Engineer: The target is an Imm61 family immunity protein from Microbacteriaceae, possibly a single domain of it: MNAAVTVREALSGLVEFAALGGWQWAEPHGAAFSFMTGDPDDVCTVEDSGYVIRKHERGMVSRPVIRAARLADIEKFLSFRYGNAVRRGRGLPALWLADAPDAELGAEQNGFSASGTPADTRVSWTEPSGRQEVVLTYRSAGEWARYARFSAQEIRDSFLNPAGSPIFIPLSR

The starting nanobody, numbered sequentially along its chain, is: QVQLQESGGGLVQAGGSLRLSCAASGSDFKYAPLGWYRQAPGKQREFVAISFYVLRIYAGSVKGRFTISRDNAKNTVYLQMNSLEPEDTAVYYCNVQTRKGNYWGQGTQVTVSA

Computed backbone of the complex, before any changes:
Amino acid sequence: MNAAVTVREALSGLVEFAALGGWQWAEPHGAAFSFMTGDPDDVCTVEDSGYVIRKHERGMVSRPVIRAARLADIEKFLSFRYGNAVRRGRGLPALWLADAPDAELGAEQNGFSASGTPADTRVSWTEPSGRQEVVLTYRSAGEWARYARFSAQEIRDSFLNPAGSPIFIPLSR
Amino acid sequence: QVQLQESGGGLVQAGGSLRLSCAASGSDFKYAPLGWYRQAPGKQREFVAISFYVLRIYAGSVKGRFTISRDNAKNTVYLQMNSLEPEDTAVYYCNVQTRKGNYWGQGTQVTVSA
């Protein structure tokens, strides 16, 4: 029997990517993992509903920035979240989905729907494996609907690509 | 320098309908979250509806009765309010959230009489 894959090993691509942006992996007592800059830090706990990430900043702990049942969804969220920090480290201009045209991303064909409140937006969609959901803020939910159909590696590769392909439309605007 | 101007409020009897409009100037907001909040006298401002890309979210109290839509060519967002109830009486505010700031309109009064 091979050894079980650790969470760090399962997230190894993200761990390497986040480090390029100054976010260091840690496993503090009482958490599943964290990504740390020293201030702010992102701390992930396992709760009844799955993985929950909260931002720790200036001695304060945020409401959840994401709740997700699957680690793979956490990986996508964090790959997107750390993307511009990585770009700053490489001297590249930031990429923002808010600057990209809606119609050109095919968002209606992505099959995402949302409910809840702006602070706790439940985004749901269907995969071959069944109905899936995450809970985010409404702004993050809108971004999720545009990037979540890509793999975590494709998300990271988009931020490493100067032009932002495949997720981003050119930033000439 | 984003400016938001609401219109379409007024007095309506319970069960009636109104359509609010919010015209934006000073920027192109088609790629930004756009929404409606309301504030009744003596209460805190509360969420009504928000539109961002294909996602539309409604407060539970208005779901099924209100519909948010947008016309990007006119830089305008709409709130269609059907089956109005006296509890919907409030000043309705348009809101846009951009990278550069969070902007509010001056509000439009909606009054629903029994």

Analyst: All structures and outcomes here are a model's predictions, plausible but unverified by measurement.

Engineer: Is F52Y, in the binder's CDR2, predicted to improve or worsen binding?

Analyst: To worsen it. The binder's Phe52 rests against Arg139 and Gly142 on a target helix. With tyrosine, the model cannot place the nanobody reliably, so there are no new contacts to compare. The added hydroxyl may lack room or a partner there. The starting design remains the incumbent.

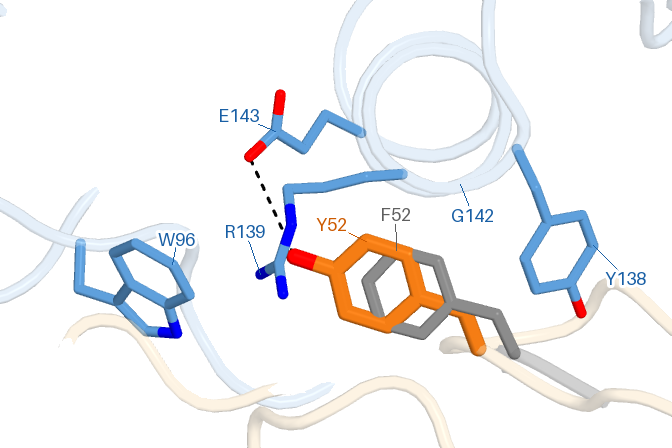
F52Y near the target's Trp96, Tyr138, Arg139 and Gly142, with the old side chain gray, the new one orange and target residues blue. These views use one predicted model apiece and draw its polar contacts as dashes; the text goes by what most predictions agree on, which may be fewer bonds.

Engineer: In the model, does P33L in CDR1, together with Y53L in CDR2, tighten or loosen the complex?

Analyst: It tightens the modelled complex, and this mutant becomes the incumbent. The binder's Leu33 lies against the target's Tyr138 and Arg139, as proline did. At position 53, leucine gives up tyrosine's hydrogen bond to the target's Leu97 backbone, keeps Arg146 and trades Gly142 for Glu143. The nanobody shifts: its Tyr31 gains a hydrogen bond to the target's Asp99 and its Ile50 reaches Pro118, while its Gln97 loses a backbone hydrogen bond to Arg139. Neither substitution can be credited alone.

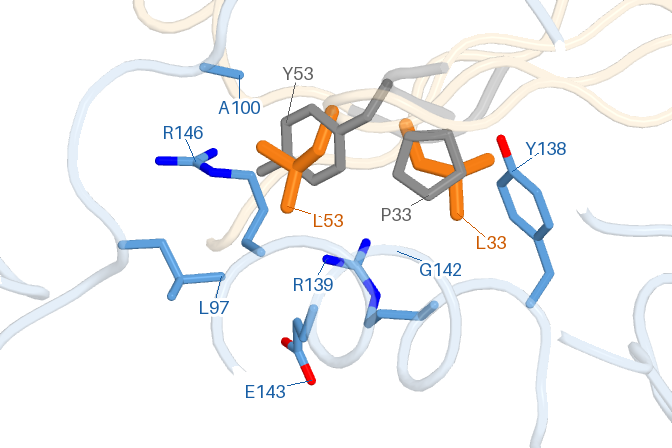
Y53L and P33L with the target's Leu97, Tyr138, Arg139, Glu143 and Arg146.

Engineer: Where does the mutant with L55M in CDR2 and R99Y in CDR3 stand relative to the incumbent?

Analyst: Far behind in predicted binding. The binder's Leu55 sits among the target's Ala114, Tyr138, Ala141, Gly142 and Ala145, a largely nonpolar patch that suits leucine, and its Arg99 touches the target's Leu171. The mutant has no dependable pose, so either substitution could be responsible.

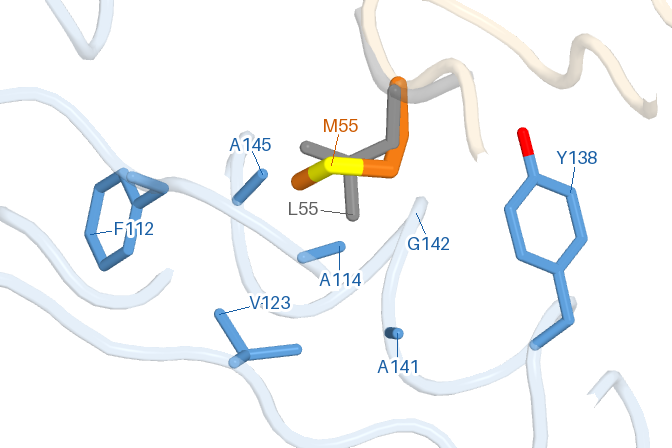
L55M among the target's Phe112, Ala114, Tyr138, Ala141 and Gly142.

Engineer: Should we expect F52N to improve or worsen binding?

Analyst: Neither; it is predicted to be about neutral, and the incumbent stays. Asparagine keeps the packing and backbone hydrogen bond with the target's Tyr138 but lets go of Arg139. As the pose shifts, the binder's Arg99 takes over from its Lys30 in a salt bridge to the target's Asp99, with other small gains and losses. These may cancel out, so a ring at 52 looks dispensable.

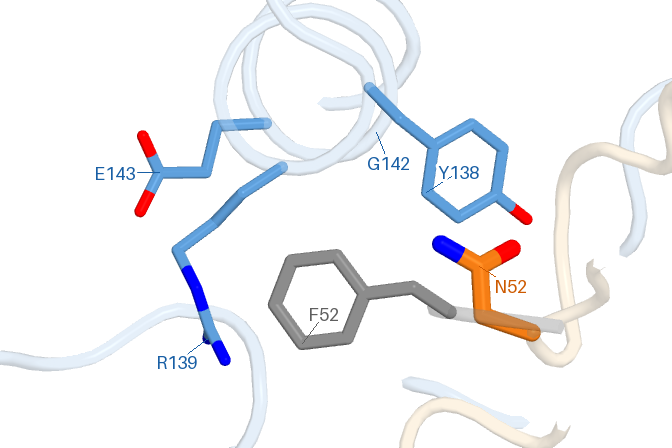
F52N beside the target's Tyr138, Arg139, Gly142 and Glu143.

Engineer: Does Y31R in CDR1, combined with L53K, tighten or loosen the modelled complex?

Analyst: It loosens it greatly in the prediction. In the incumbent, Tyr31 leans on the target's Trp96 and hydrogen-bonds to Asp99, while Leu53 touches the target's Glu143 and Arg146. No trustworthy pose emerges for the mutant. Lysine at 53 might be repelled by Arg146, but the two substitutions cannot be separated.

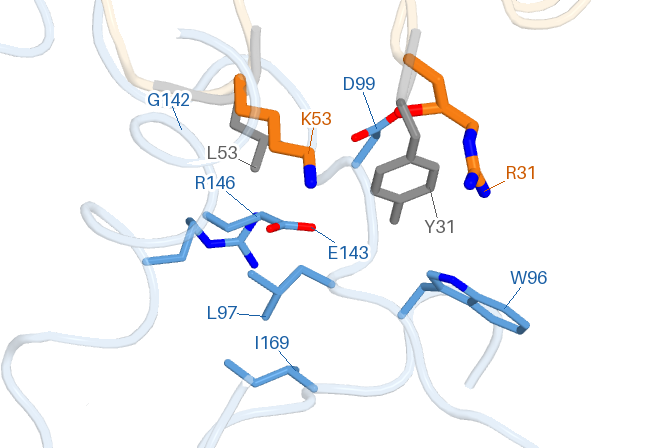
L53K and Y31R with the target's Trp96, Asp99, Glu143 and Arg146.

Engineer: How does I57L, in CDR2, compare with the incumbent?

Analyst: It is far ahead in predicted binding and becomes the incumbent. Isoleucine touches the target's Ala114, Thr117, Pro118 and Tyr138, where a strand runs into a loop beside the helix. Leucine keeps these and adds Ser115 and Gly116. The two side chains are the same size, so the gain probably comes from shape, with leucine branching farther from the backbone.

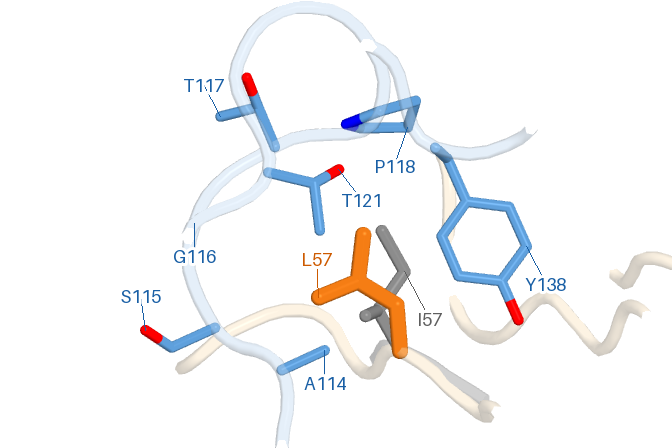
I57L against the target's Ala114 to Pro118 stretch and Tyr138.

Engineer: Does the model say L53I improves or worsens binding?

Analyst: It worsens predicted binding. Isoleucine touches the target's Glu143 and Arg146 just as leucine does, but the binder's Leu33 loses contact with the target's Arg139. Branching next to the backbone may nudge the binder out of position, though the contacts offer little explanation.

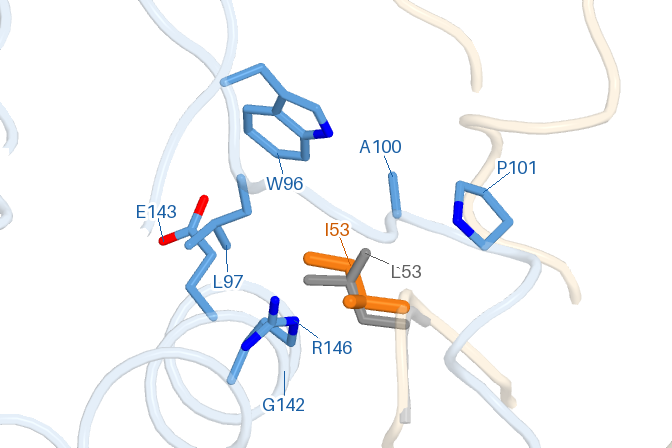
L53I near the target's Leu97, Gly142, Glu143 and Arg146.

Engineer: Do Y31Q and L53R together tighten or loosen the computed complex?

Analyst: They loosen the computed complex. The binder's Gln31 keeps tyrosine's contact with the target's Trp96 and adds hydrogen bonds to Trp96 and Asp99. Its Arg53 leaves the target's Glu143 for Leu97 and Gly142, while staying against Arg146. Like charges in contact may outweigh the new hydrogen bonds, although neither substitution is isolated.

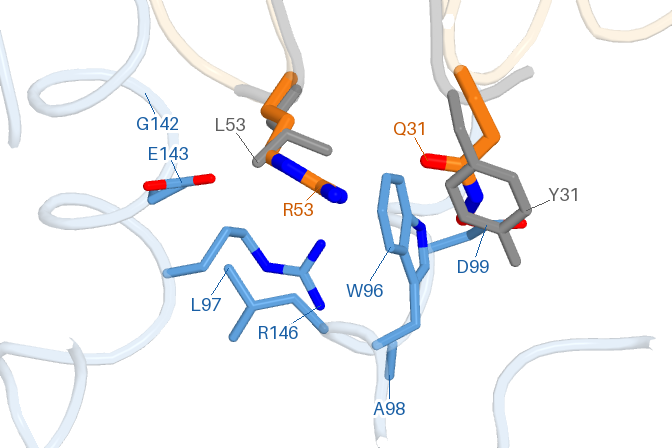
L53R and Y31Q with the target's Trp96, Leu97, Asp99, Gly142 and Arg146.

Engineer: Where does L53M, with Q97R in CDR3, stand against the incumbent?

Analyst: Roughly level in predicted binding, so the incumbent is kept. Methionine retains leucine's contacts with the target's Glu143 and Arg146 and extends to Trp96 and Leu97. The binder's residue 97 only grazes the target's Arg139, whether glutamine or arginine. A flexible nonpolar side chain seems acceptable at 53, at least in this pairing.

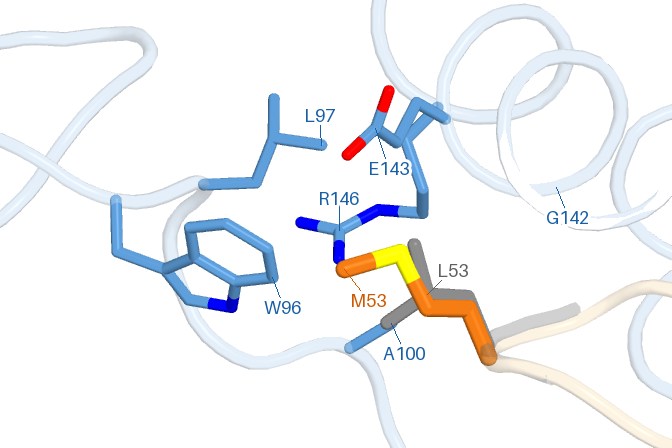
L53M among the target's Trp96, Leu97, Glu143 and Arg146.

Engineer: Is F52I with L53R expected to improve or worsen binding?

Analyst: To worsen it greatly. In the incumbent, Phe52 spans the target's Trp96, Tyr138, Arg139 and Gly142. Isoleucine holds only Tyr138, including the backbone hydrogen bond. The binder's Arg53 abandons the target's Glu143 and Arg146 and merely brushes Ala103. Two neighboring residues loosening their hold on the helix together plausibly explains the drop.

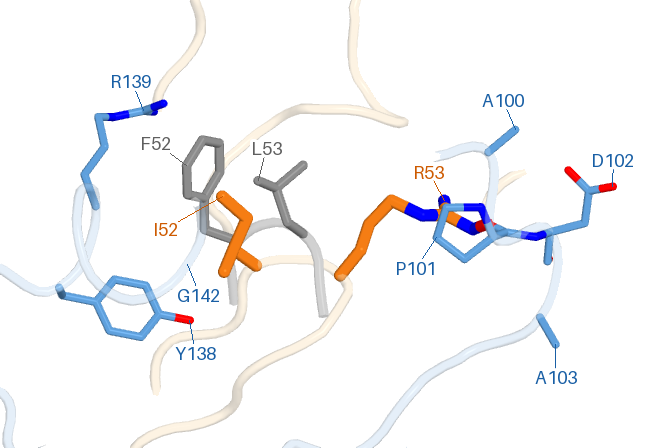
L53R and F52I with the target's Ala103, Tyr138, Arg139 and Gly142.

Engineer: In the model, does I50L in CDR2 tighten or loosen the complex?

Analyst: It tightens the modelled complex and is carried forward. Like isoleucine, leucine lies against the target's Pro118 and Tyr138, with a backbone hydrogen bond to Tyr138. The binder's Ser51 now makes such a bond too, while its Leu57 slips off the target's Gly116. Leucine may let this part of CDR2 settle better around the tyrosine.

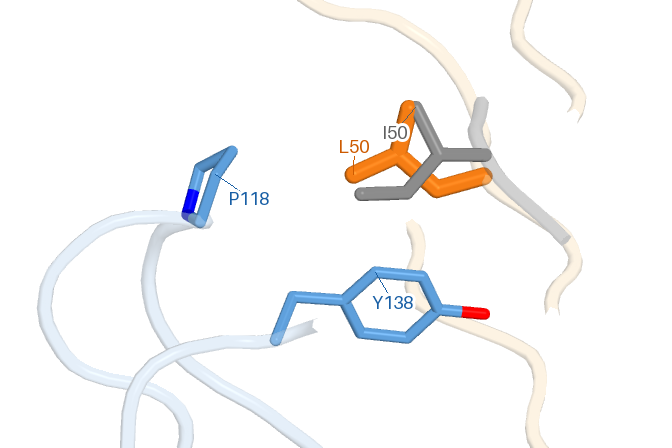
I50L beside the target's Pro118 and Tyr138.

Engineer: Where does L57F fall relative to the incumbent?

Analyst: Far behind in predicted binding. Phenylalanine keeps all of leucine's target partners and adds Gly116. Elsewhere, the binder's Phe52 reaches the target's Glu143 and its Leu55 reaches Ala145, while its framework Phe47 loses Thr117. These contacts do not account for so large a drop; the rigid ring may be too bulky for the site.

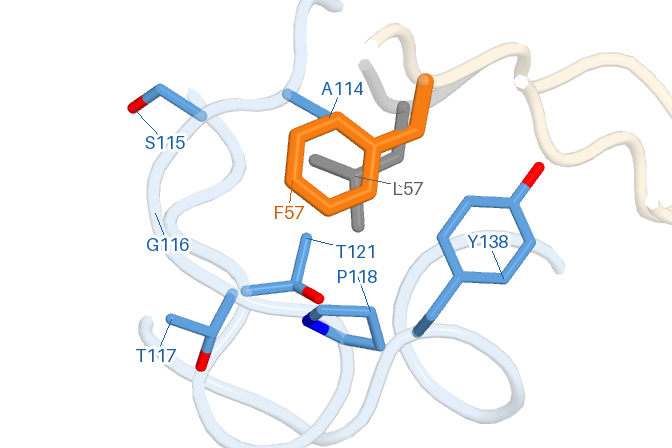
L57F against the target's Ala114 to Pro118 stretch and Tyr138.

Engineer: Would F52Y combined with L57E improve or worsen predicted binding?

Analyst: It worsens predicted binding sharply. The binder's Phe52 lies along the target's Tyr138, Arg139 and Gly142, and its Leu57 covers an uncharged patch around Ala114 and Pro118. The model finds no convincing placement for the mutant. Burying glutamate there would probably be costly, but F52Y also unsettled the pose by itself earlier.

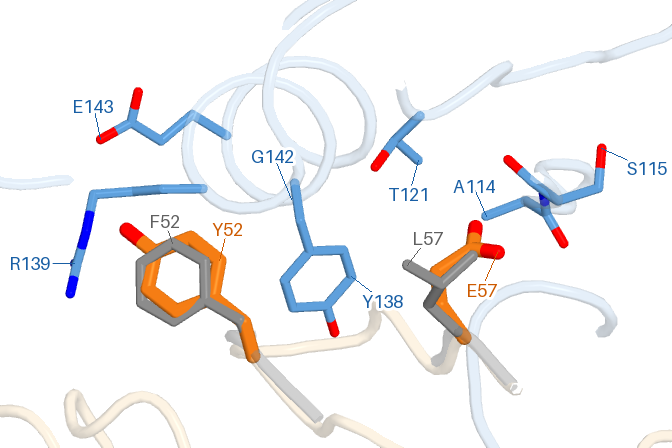
L57E and F52Y laid onto the incumbent's pose, near the target's Ala114, Ser115, Tyr138 and Arg139.

Engineer: Does L50P with L57M tighten or loosen the modelled complex?

Analyst: It loosens the modelled complex. Proline at 50 stays on the target's Tyr138 but loses Pro118, and the binder's Ser51 loses its backbone hydrogen bond to Tyr138. Methionine at 57 keeps leucine's contacts and adds the target's Gly116. The binder's Tyr31 and Leu53 also make new contacts around the target's Ala98. Proline may distort the backbone beside Tyr138, though methionine could share the cost.

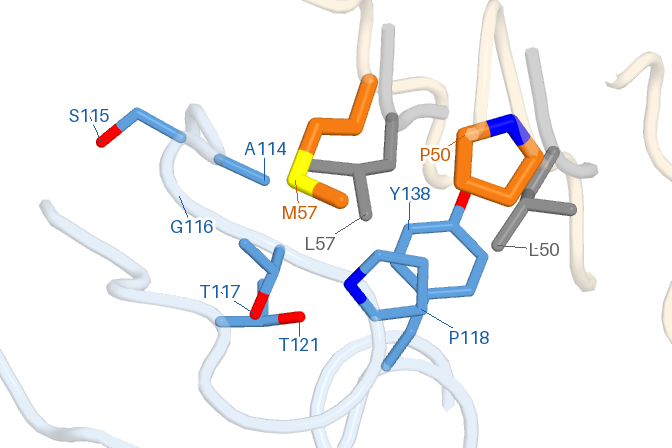
L57M and L50P with the target's Ala114, Gly116, Pro118 and Tyr138.

Engineer: Where does Y31K, with V54G in CDR2, stand relative to the incumbent?

Analyst: Ahead in predicted binding, so both substitutions are kept. The binder's Lys31 replaces tyrosine's hydrogen bond to the target's Asp99 with a salt bridge and touches Ala98, while its Lys30 gives up its own bridge to Asp99. Valine at 54 lay against the target's Ala145 and Arg146; glycine only skims Ala103, Glu104, Ala107 and Glu108. The binder's Leu53 gains the target's Gly142 as Phe52 loses it, and its Leu55 gains Ser113. Charge pairing, a more flexible CDR2 turn, or both may be responsible.

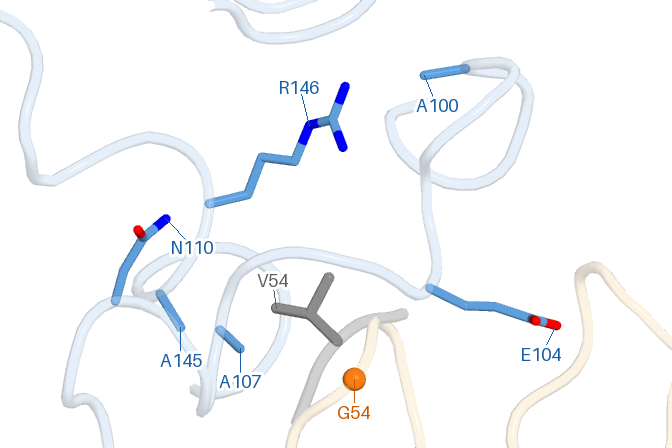
V54G near the target's Glu104, Ala107, Ala145 and Arg146.

Engineer: Which design is best overall?

Analyst: That mutant, carrying Y31K, P33L, I50L, Y53L, V54G and I57L. Its interface is modelled with confidence, and it is predicted to bind far better than the start: QVQLQESGGGLVQAGGSLRLSCAASGSDFKKALLGWYRQAPGKQREFVALSFLGLRLYAGSVKGRFTISRDNAKNTVYLQMNSLEPEDTAVYYCNVQTRKGNYWGQGTQVTVSA

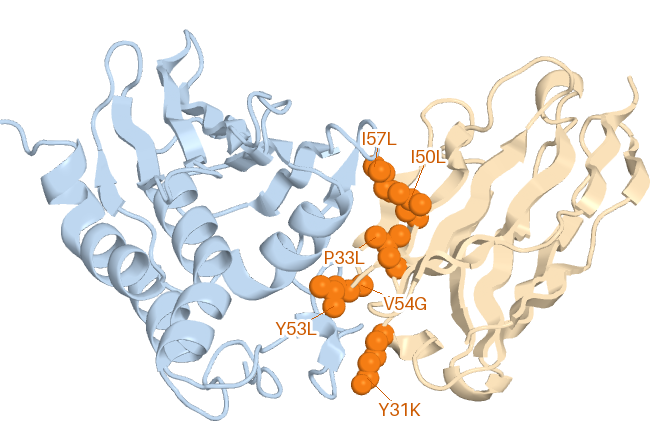
The whole final complex, with the target pale blue, the binder pale orange and side chains that differ from the start as orange spheres.

Engineer: What does this target want from a binder?

Analyst: The predictions favor a CDR2 that closes around the target's Tyr138. Binder residues 50, 51, 52 and 55 hydrogen-bond to it through their backbones, and Leu33 and Leu57 also press against it. Leucine is favored over isoleucine at 50, 53 and especially 57, each shown by a single substitution. Leu55 fills the nonpolar patch around the target's Phe112, Ala114 and Ala141. Position 52 accepts phenylalanine or asparagine, and glycine at 54 does well alongside Lys31.

Around that core, the modelled complex pairs positive binder residues with target acids: Lys31 and Arg99 with Asp99, and Arg56 with Glu108.

The predictions argue against tyrosine at 52, isoleucine at 53 and phenylalanine at 57. Positive charge at 53, proline at 50 and glutamate at 57 also look unfavorable, though they appear only in double mutants. Extra contacts alone do not reliably help; side-chain shape seems to matter more.